Nanobody variants against a DUF2288 domain-containing protein

The target is a DUF2288 domain-containing protein from Burkholderiales: MSKLQLTATDILRSRLNQETARLPFAELFRHFAAGSVVLVADGLDLVEVAVQFSQDNKTQVAQWMESGKIARASDQDAQKWVDQAQELWAVVVSPWVLVQENKASA

The starting nanobody, numbered sequentially rather than by an antibody scheme: QVQLVETGGGLVQPGGSLKLSCAASGSISSLSLVGWYRQAPGKQRELVATMLRGGATESEDSVKGRFTISRDNAKNTVYLQMNSLKPEDTAVYYCNALLRSDTDIDYWGQGTQVTVSS

Structure prediction before any mutation:
């Protein structure tokens, strides 16, 4: 009798979900200054975006960039987050830090 | 390559003020982050204040309201205005900058001593 098996993607998704944390933007100043912070639009699942980054899915990432659903955080974003003492949902997919203002549930 | 030189340190009484300067060789307008760190004897170097290229700032909780980071791009200089100084502010203060480039080069000054003592 075979056991139910999780896919490699299912395992990756679970790990990235567990590594997703809420933290003040102030903790991300140096990552932002290095150009490593990527803002994920409210309509996307942050963990799913992280899965595609981790799997180097260049086609999907390019589509999100072109449609504006993800973008490098701007100076205007950073100023807003500082002014509001904003906390962000964040997950690291090195060298990137993926962030979202309002985490969407899977 | 950017070189950073701190000035303005010295001996001051509790409640006094100092203004530290960090002169950069080269334009600071291209620096993505500038900041001040300090290190007291026997302690780890700690963040004091930082400023992003866009002007957003952050500072350590213990110095909020007392220390203000600023910069003058025309003079290629970063400042730290320190007010209401306390003996626990005694440290070597270091200027730090990050140049956003292919290699993300991180620059440090040699430091300036601030001593707060009666």
């Amino acid at each position: 009798m075979s056991k139910l098996q999780l896919t490699a993607t299912d395992i990756l998704r679970s790990r990235l979900n567990q590594e997703t944390a809420r933290l003040p933007f102030a903790e991300l100043f140096r990552h932002f200054a290095a150009g490593s912070v990527v803002l994920v639009a409210d309509g996307l699942d942050l963990v799913e975006v992280a899965v595609q980054f981790s799997q180097d899915n260049k086609t999907q990432v390019a589509q999100w960039m072109e449609s504006g659903k993800i973008a490098r955080a701007s100076d205007q974003d950073a100023q807003k987050w500082v002014d509001q003492a904003q906390e962000l949902w964040a997950v690291v997919v090195s060298p990137w830090v993926l962030v979202q203002e309002n985490k969407a549930s899977a | 390559q950017v070189q950073l030189v701190e000035t303005g340190g010295g001996l001051v009484q509790p409640g006094g003020s100092l203004k530290l300067s960090c002169a950069a060789s080269g334009s600071i307008s291209s620096l993505s982050l500038v900041g001040w760190y300090r290190q007291a004897p026997g302690k780890q170097r700690e963040l004091v204040a930082t400023m992003l290229r866009g002007g957003a700032t952050e500072s350590e909780d213990s110095v909020k309201g007392r220390f203000t980071i600023s910069r003058d791009n025309a003079k290629n200089t970063v400042y730290l205005q320190m007010n209401s100084l306390k003996p626990e502010d005694t440290a070597v203060y270091y200027c730090n900058a990050l140049l956003r480039s292919d290699t993300d080069i991180d620059y440090w000054g040699q430091g300036t001593q601030v001593t707060v003592s009666s």

All structures here are computed, so every binding effect is a prediction, not a measurement.

Once the binder's Thr50 in CDR2 is changed to Lys, predicted binding becomes far weaker. Thr50 only grazes the target's Phe29, and with Lys the binder has no reliable placement. A long, charged side chain probably fits poorly beside that aromatic ring. The starting design remains the current lead.

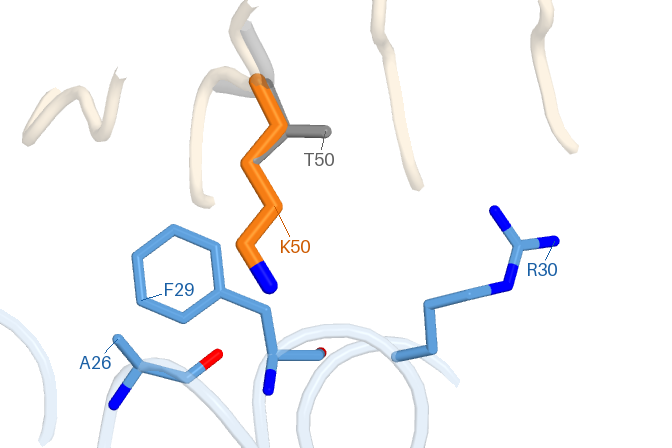
Thr50 to Lys, overlaid on the earlier pose, with the old side chain gray, the new one orange, and target residues Ala26, Phe29 and Arg30 blue. Each close-up shows one of several predicted models, with close polar atoms joined by dashes; some don't hold up in repeat predictions, and the text doesn't count them.

For Asp106 to Leu in the binder's CDR3, predicted affinity is sharply down. Asp106 forms a salt bridge with the target's Arg30, which Leu cannot do. Losing that charge pair likely explains why no dependable complex emerges.

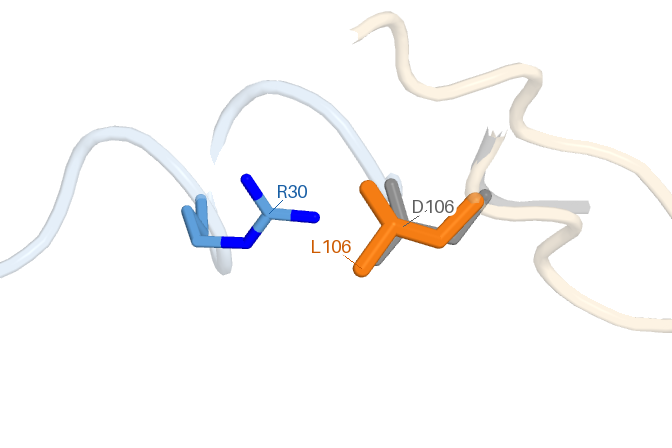
Asp106 to Leu, overlaid on the earlier pose beside target Arg30.

The variant combining Leu33 to Trp in CDR1 with Asn96 to Glu and Leu98 to Glu in CDR3 is predicted to be a far worse binder than the current lead. Between them, the leucines cover the target's Arg30, Ala33 and Ala34, while Asn96 hydrogen-bonds to Arg30. The variant's binding mode is uncertain. Bulk and charge may both disturb this patch, but their effects cannot be separated.

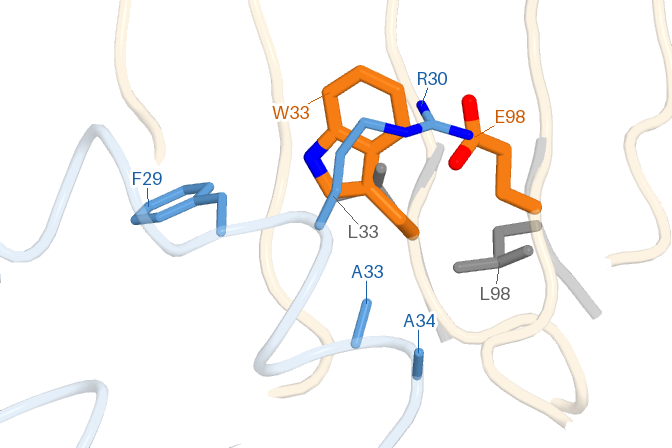
Leu33 to Trp and Leu98 to Glu, overlaid on the earlier pose near target Phe29, Arg30, Ala33 and Ala34.

With Thr57 to Ile in the binder's CDR2, affinity is expected to increase. Both side chains merely brush the target's Phe29 and Val82, so the contacts do not explain the gain, though Ile may suit these nonpolar neighbors. This variant becomes the current lead.

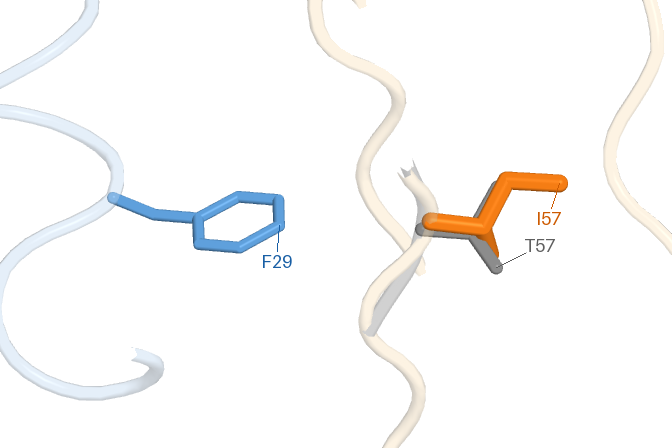
Thr57 to Ile beside target Phe29.

Changing the binder's Glu58 to Val in CDR2, with Arg100 to Phe and Asp104 to Met in CDR3, seems to diminish modeled affinity greatly. In the current lead, Glu58 lies against the target's Ala26 and Phe29, Arg100 rests on its Ala34, and Asp104 has no lasting partner. The variant cannot be placed reliably, and no single change can be blamed.

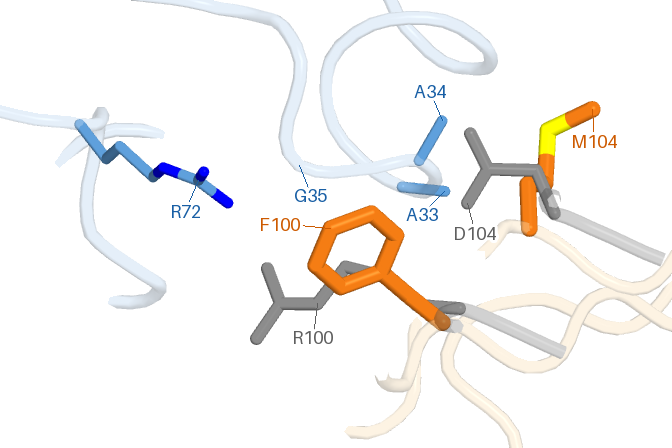
Arg100 to Phe and Asp104 to Met, with target Ala33, Ala34, Gly35 and Arg72.

Once Leu33 to Ala is introduced, the binder is predicted to become much weaker. Leu33 nestles against the target's Phe29, Arg30 and Ala33, whereas the Ala variant finds no convincing fit. A methyl group is probably too short to fill that space.

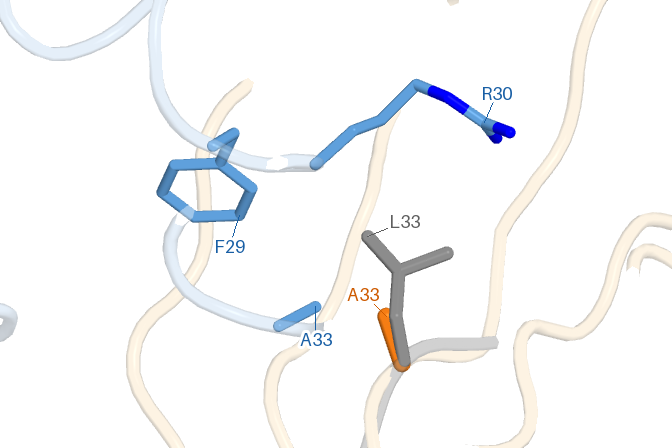
Leu33 to Ala, with target Phe29, Arg30 and Ala33.

For the binder's Glu58 to Gln, predicted affinity is up. Both residues lie against the target's Ala26 and Phe29. Gln keeps the reach of Glu without its charge, which plausibly costs less to bury on a nonpolar surface. The change joins Ile57 in the current lead.

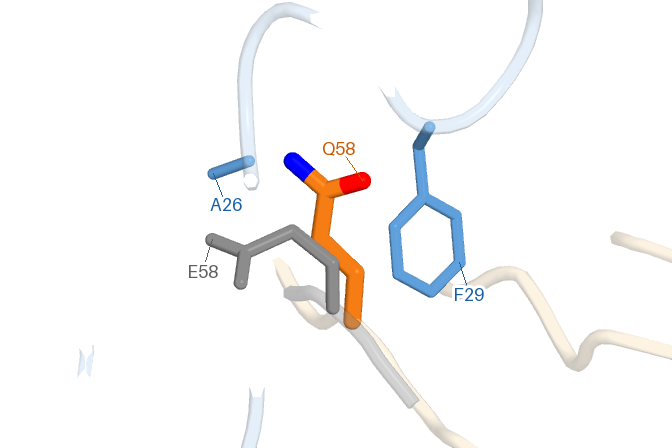
Glu58 to Gln, with target Ala26 and Phe29.

The variant with Ser32 to Gly in CDR1 and Asp102 to Gly in CDR3 is a better predicted binder than the current lead. Position 32 gives up its packing and its hydrogen bond to the backbone of target Ala33. Gly102, however, makes a backbone-to-backbone hydrogen bond with target Ala34, where Asp had no stable contact. The binder's Leu33 and Leu98 also gain packing on target Phe29 and Arg30, respectively. Glycine may let the loops settle closer, though neither change is tested alone. Both are kept.

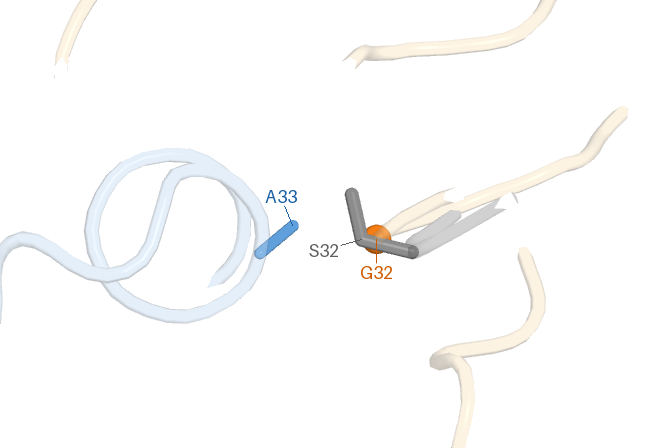
Ser32 to Gly beside target Ala33.

If the binder's Arg100 changes to Glu, affinity is expected to decrease. Arg100 now rests on the target's Gly35, while Glu only skims its Ala33. The binder also loses Leu98's packing on Ala33 and two hydrogen bonds, from framework Tyr37 to target Arg30 and from Gln58 to the backbone of target Ala26. This suggests a shift across the interface, and the change is dropped.

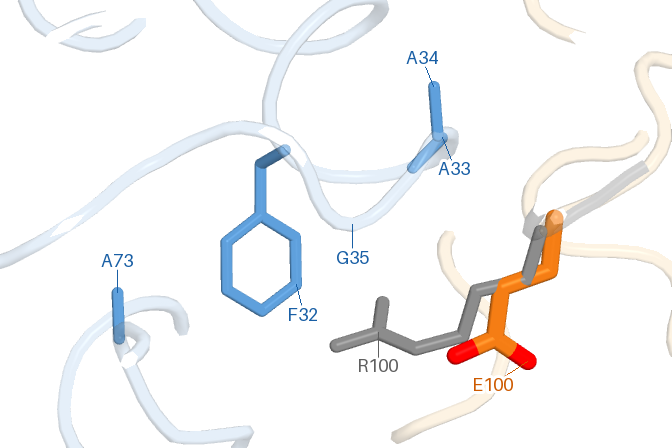
Arg100 to Glu, with target Phe32, Ala33, Ala34 and Gly35.

Arg100 to Leu in the binder appears to diminish predicted affinity severely. Leu likewise trades packing on target Gly35 for a glancing contact with Ala33. The same two hydrogen bonds vanish, although Gln58 now leans on target Ala26, and the binder's Leu33 loses its packing on Ala33. Charge reversal is evidently not the only way to upset this position.

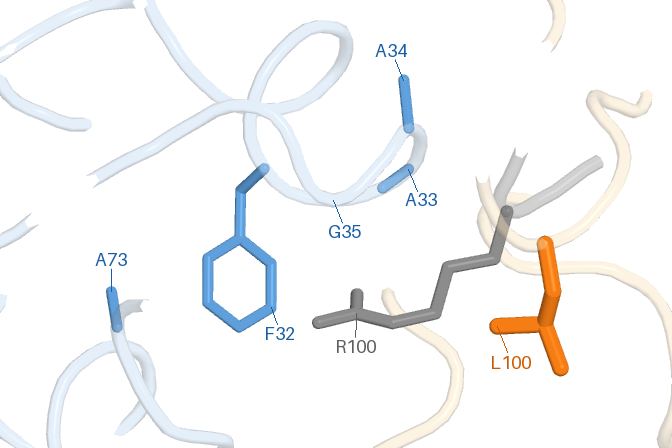
Arg100 to Leu, with target Phe32, Ala33, Ala34 and Gly35.

Once Arg100 to Ile is introduced, the binder becomes far weaker in the prediction. Ile just reaches the target's Ala33 and Ala34, and the binder's Gln58 again loses its hydrogen bond. In this version of CDR3, the long Arg side chain may help hold the binder in position.

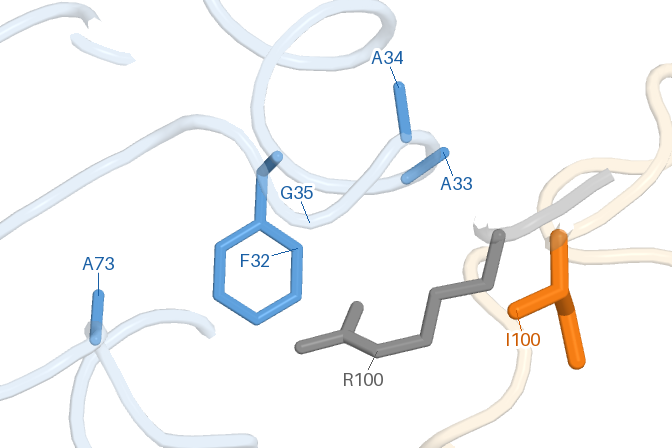
Arg100 to Ile, with target Phe32, Ala33, Ala34 and Gly35.

For the binder's Gln58 to Tyr, computed affinity is steeply down. Gln bonds to the backbone of target Ala26 while lying against Phe29, but the Tyr variant has no well-defined binding mode. A rigid ring probably cannot reproduce that geometry.

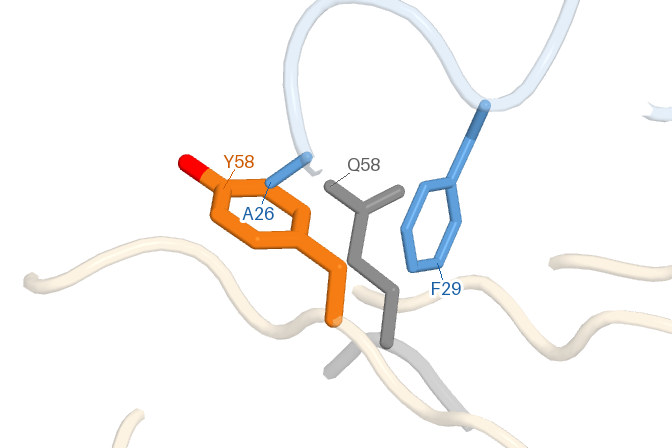
Gln58 to Tyr, with target Ala26 and Phe29.

The variant carrying Val34 to Met in CDR1, plus Arg100 to Glu and Asp104 to Leu in CDR3, is predicted to bind better than the current lead. Binder position 34 has no persistent target contact before or after, and Glu100 touches the target only lightly. Leu104 packs against the target's Arg30 and His31, where Asp scarcely reached Arg30, while the binder's Tyr37 and Asn96 lose their hydrogen bonds to Arg30. Since Glu100 alone is unfavorable, the new packing is a plausible source of the gain, but no variant isolates it. All three changes carry forward.

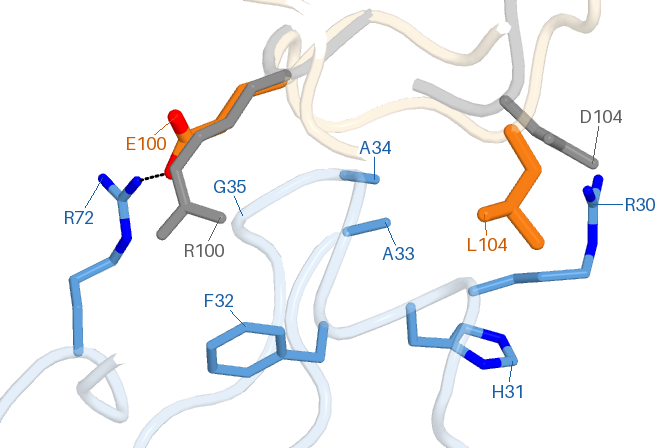
Arg100 to Glu and Asp104 to Leu, with target Arg30 through Gly35 and Arg72.

With the binder changes Gly32 to Ser, Gln58 to Tyr and Glu100 to Leu, affinity is expected to fall a long way. Ser32 regains its bond to target Ala33, Leu100 sits on target Ala34, and the binder's Thr50 gains packing on target Phe29. Tyr58 rests on target Ala26 but lacks Gln's hydrogen bond and Phe29 packing. That loss may outweigh the additions, consistent with Tyr58 alone.

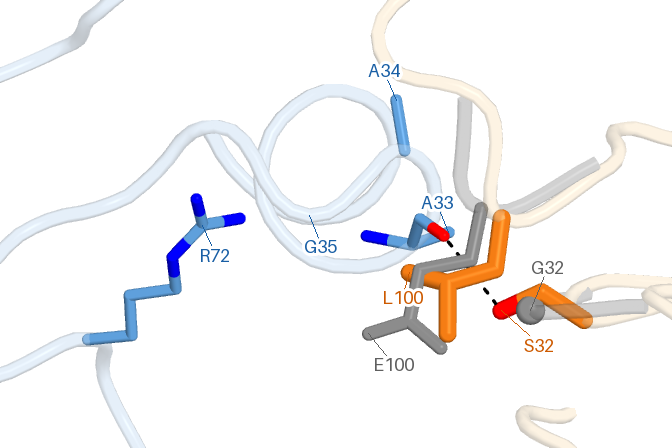
Glu100 to Leu and Gly32 to Ser, with target Ala33, Ala34, Gly35 and Arg72.

Combining Ile57 to Thr, Gln58 to Tyr and Leu98 to Asn in the binder seems to reduce predicted affinity drastically, leaving no trustworthy placement. The variant undoes a favorable change, repeats an unfavorable one, and puts a polar amide where Leu98 covers the target's Arg30, Ala33 and Ala34. Any of these could contribute.

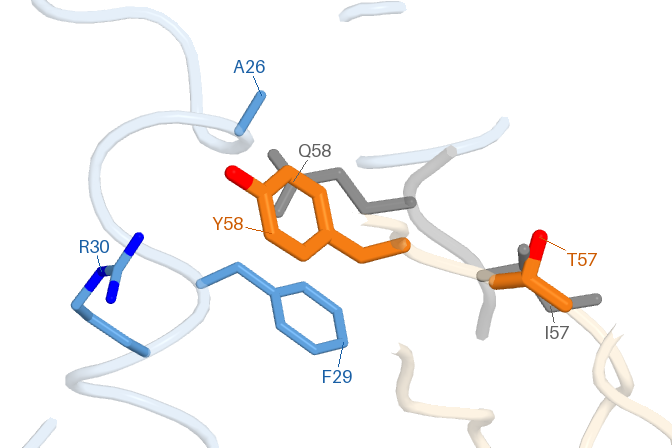
Gln58 to Tyr and Ile57 to Thr, with target Ala26, Phe29 and Arg30.

Once Gly32 to Met, Leu33 to Asp and Leu98 to Met are introduced, the modeled binder becomes far weaker and its position uncertain. Gly32 only brushes the target's Ala33, but both leucines pack against that helix. Asp beside target Phe29 is a likely liability, though it is not tested separately.

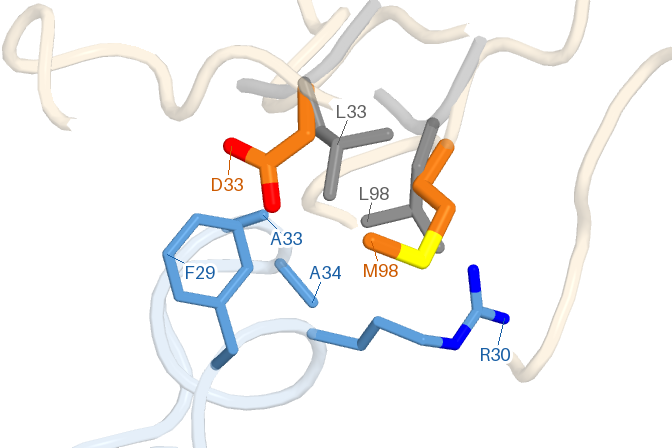
Leu98 to Met and Leu33 to Asp, overlaid on the earlier pose near target Phe29, Arg30, Ala33 and Ala34.

For Thr103 to Gly in the binder's CDR3, predicted affinity is about level. Both residues graze target Ala34, and Gly also skims Ser36. Hydrogen bonds appear from the binder's Asn96 to target Arg30 and from the Gly102 backbone to target Ser36, without evident net benefit. Thr103 stays.

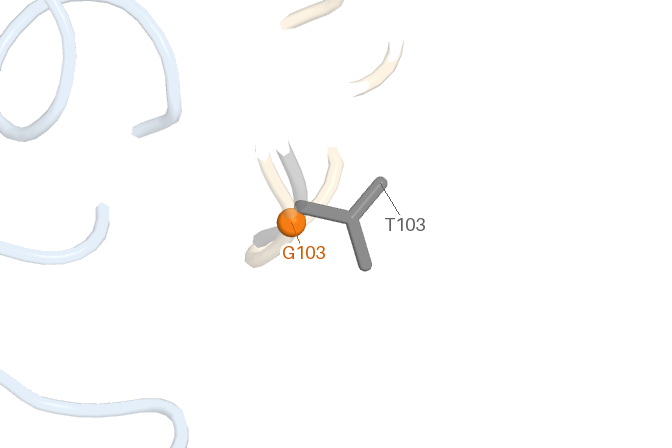
Thr103 to Gly, with no target residue close enough to draw.

The Gly54 to Ser variant in CDR2 is predicted to be a much worse binder than the current lead. Ser presses against the target's Asp75, which Gly hardly reaches, and the binder's Ala56 loses its packing on target Gln79. The loop may need glycine's small size or backbone freedom.

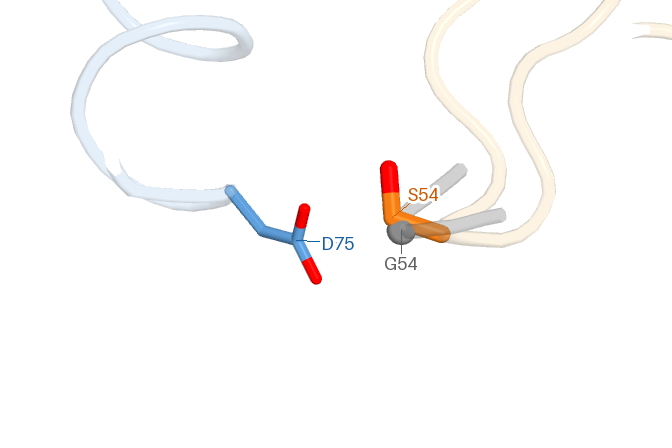
Gly54 to Ser beside target Asp75.

The best design overall carries Ser32 to Gly, Val34 to Met, Thr57 to Ile, Glu58 to Gln, Arg100 to Glu, Asp102 to Gly and Asp104 to Leu. It is predicted to bind far better than the start, with a confidently modeled interface.

Its sequence is: QVQLVETGGGLVQPGGSLKLSCAASGSISSLGLMGWYRQAPGKQRELVATMLRGGAIQSEDSVKGRFTISRDNAKNTVYLQMNSLKPEDTAVYYCNALLESGTLIDYWGQGTQVTVSS

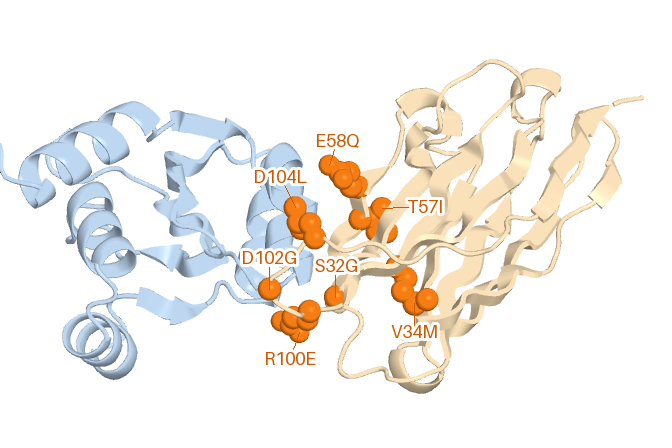
The final complex, with the target pale blue, the binder pale orange and side chains that differ from the start as orange spheres.

The predictions favor a binder that covers the target's helix from Ala26 to Ala34 with medium-sized aliphatic side chains. Leu33 and Leu52 meet target Phe29 and Ala33, Leu98 spans Arg30, Ala33 and Ala34, and Leu104 lies on Arg30 and His31. A few polar contacts complete the interface: acidic Asp106 pairs with target Arg30, neutral Gln58 bonds to the backbone of target Ala26, and the backbones of Ser101 and Gly102 bond to that of target Ala34. Ile is preferred to Thr at binder position 57, and Gly to Ser at 54.

The predictions argue against shrinking the binder's Leu33 to Ala, replacing Asp106 with a nonpolar residue, or placing Lys at 50 or Tyr at 58. Position 100 depends on its surroundings: every lone replacement of Arg tried is unfavorable, and Glu is carried forward only alongside Met34 and Leu104.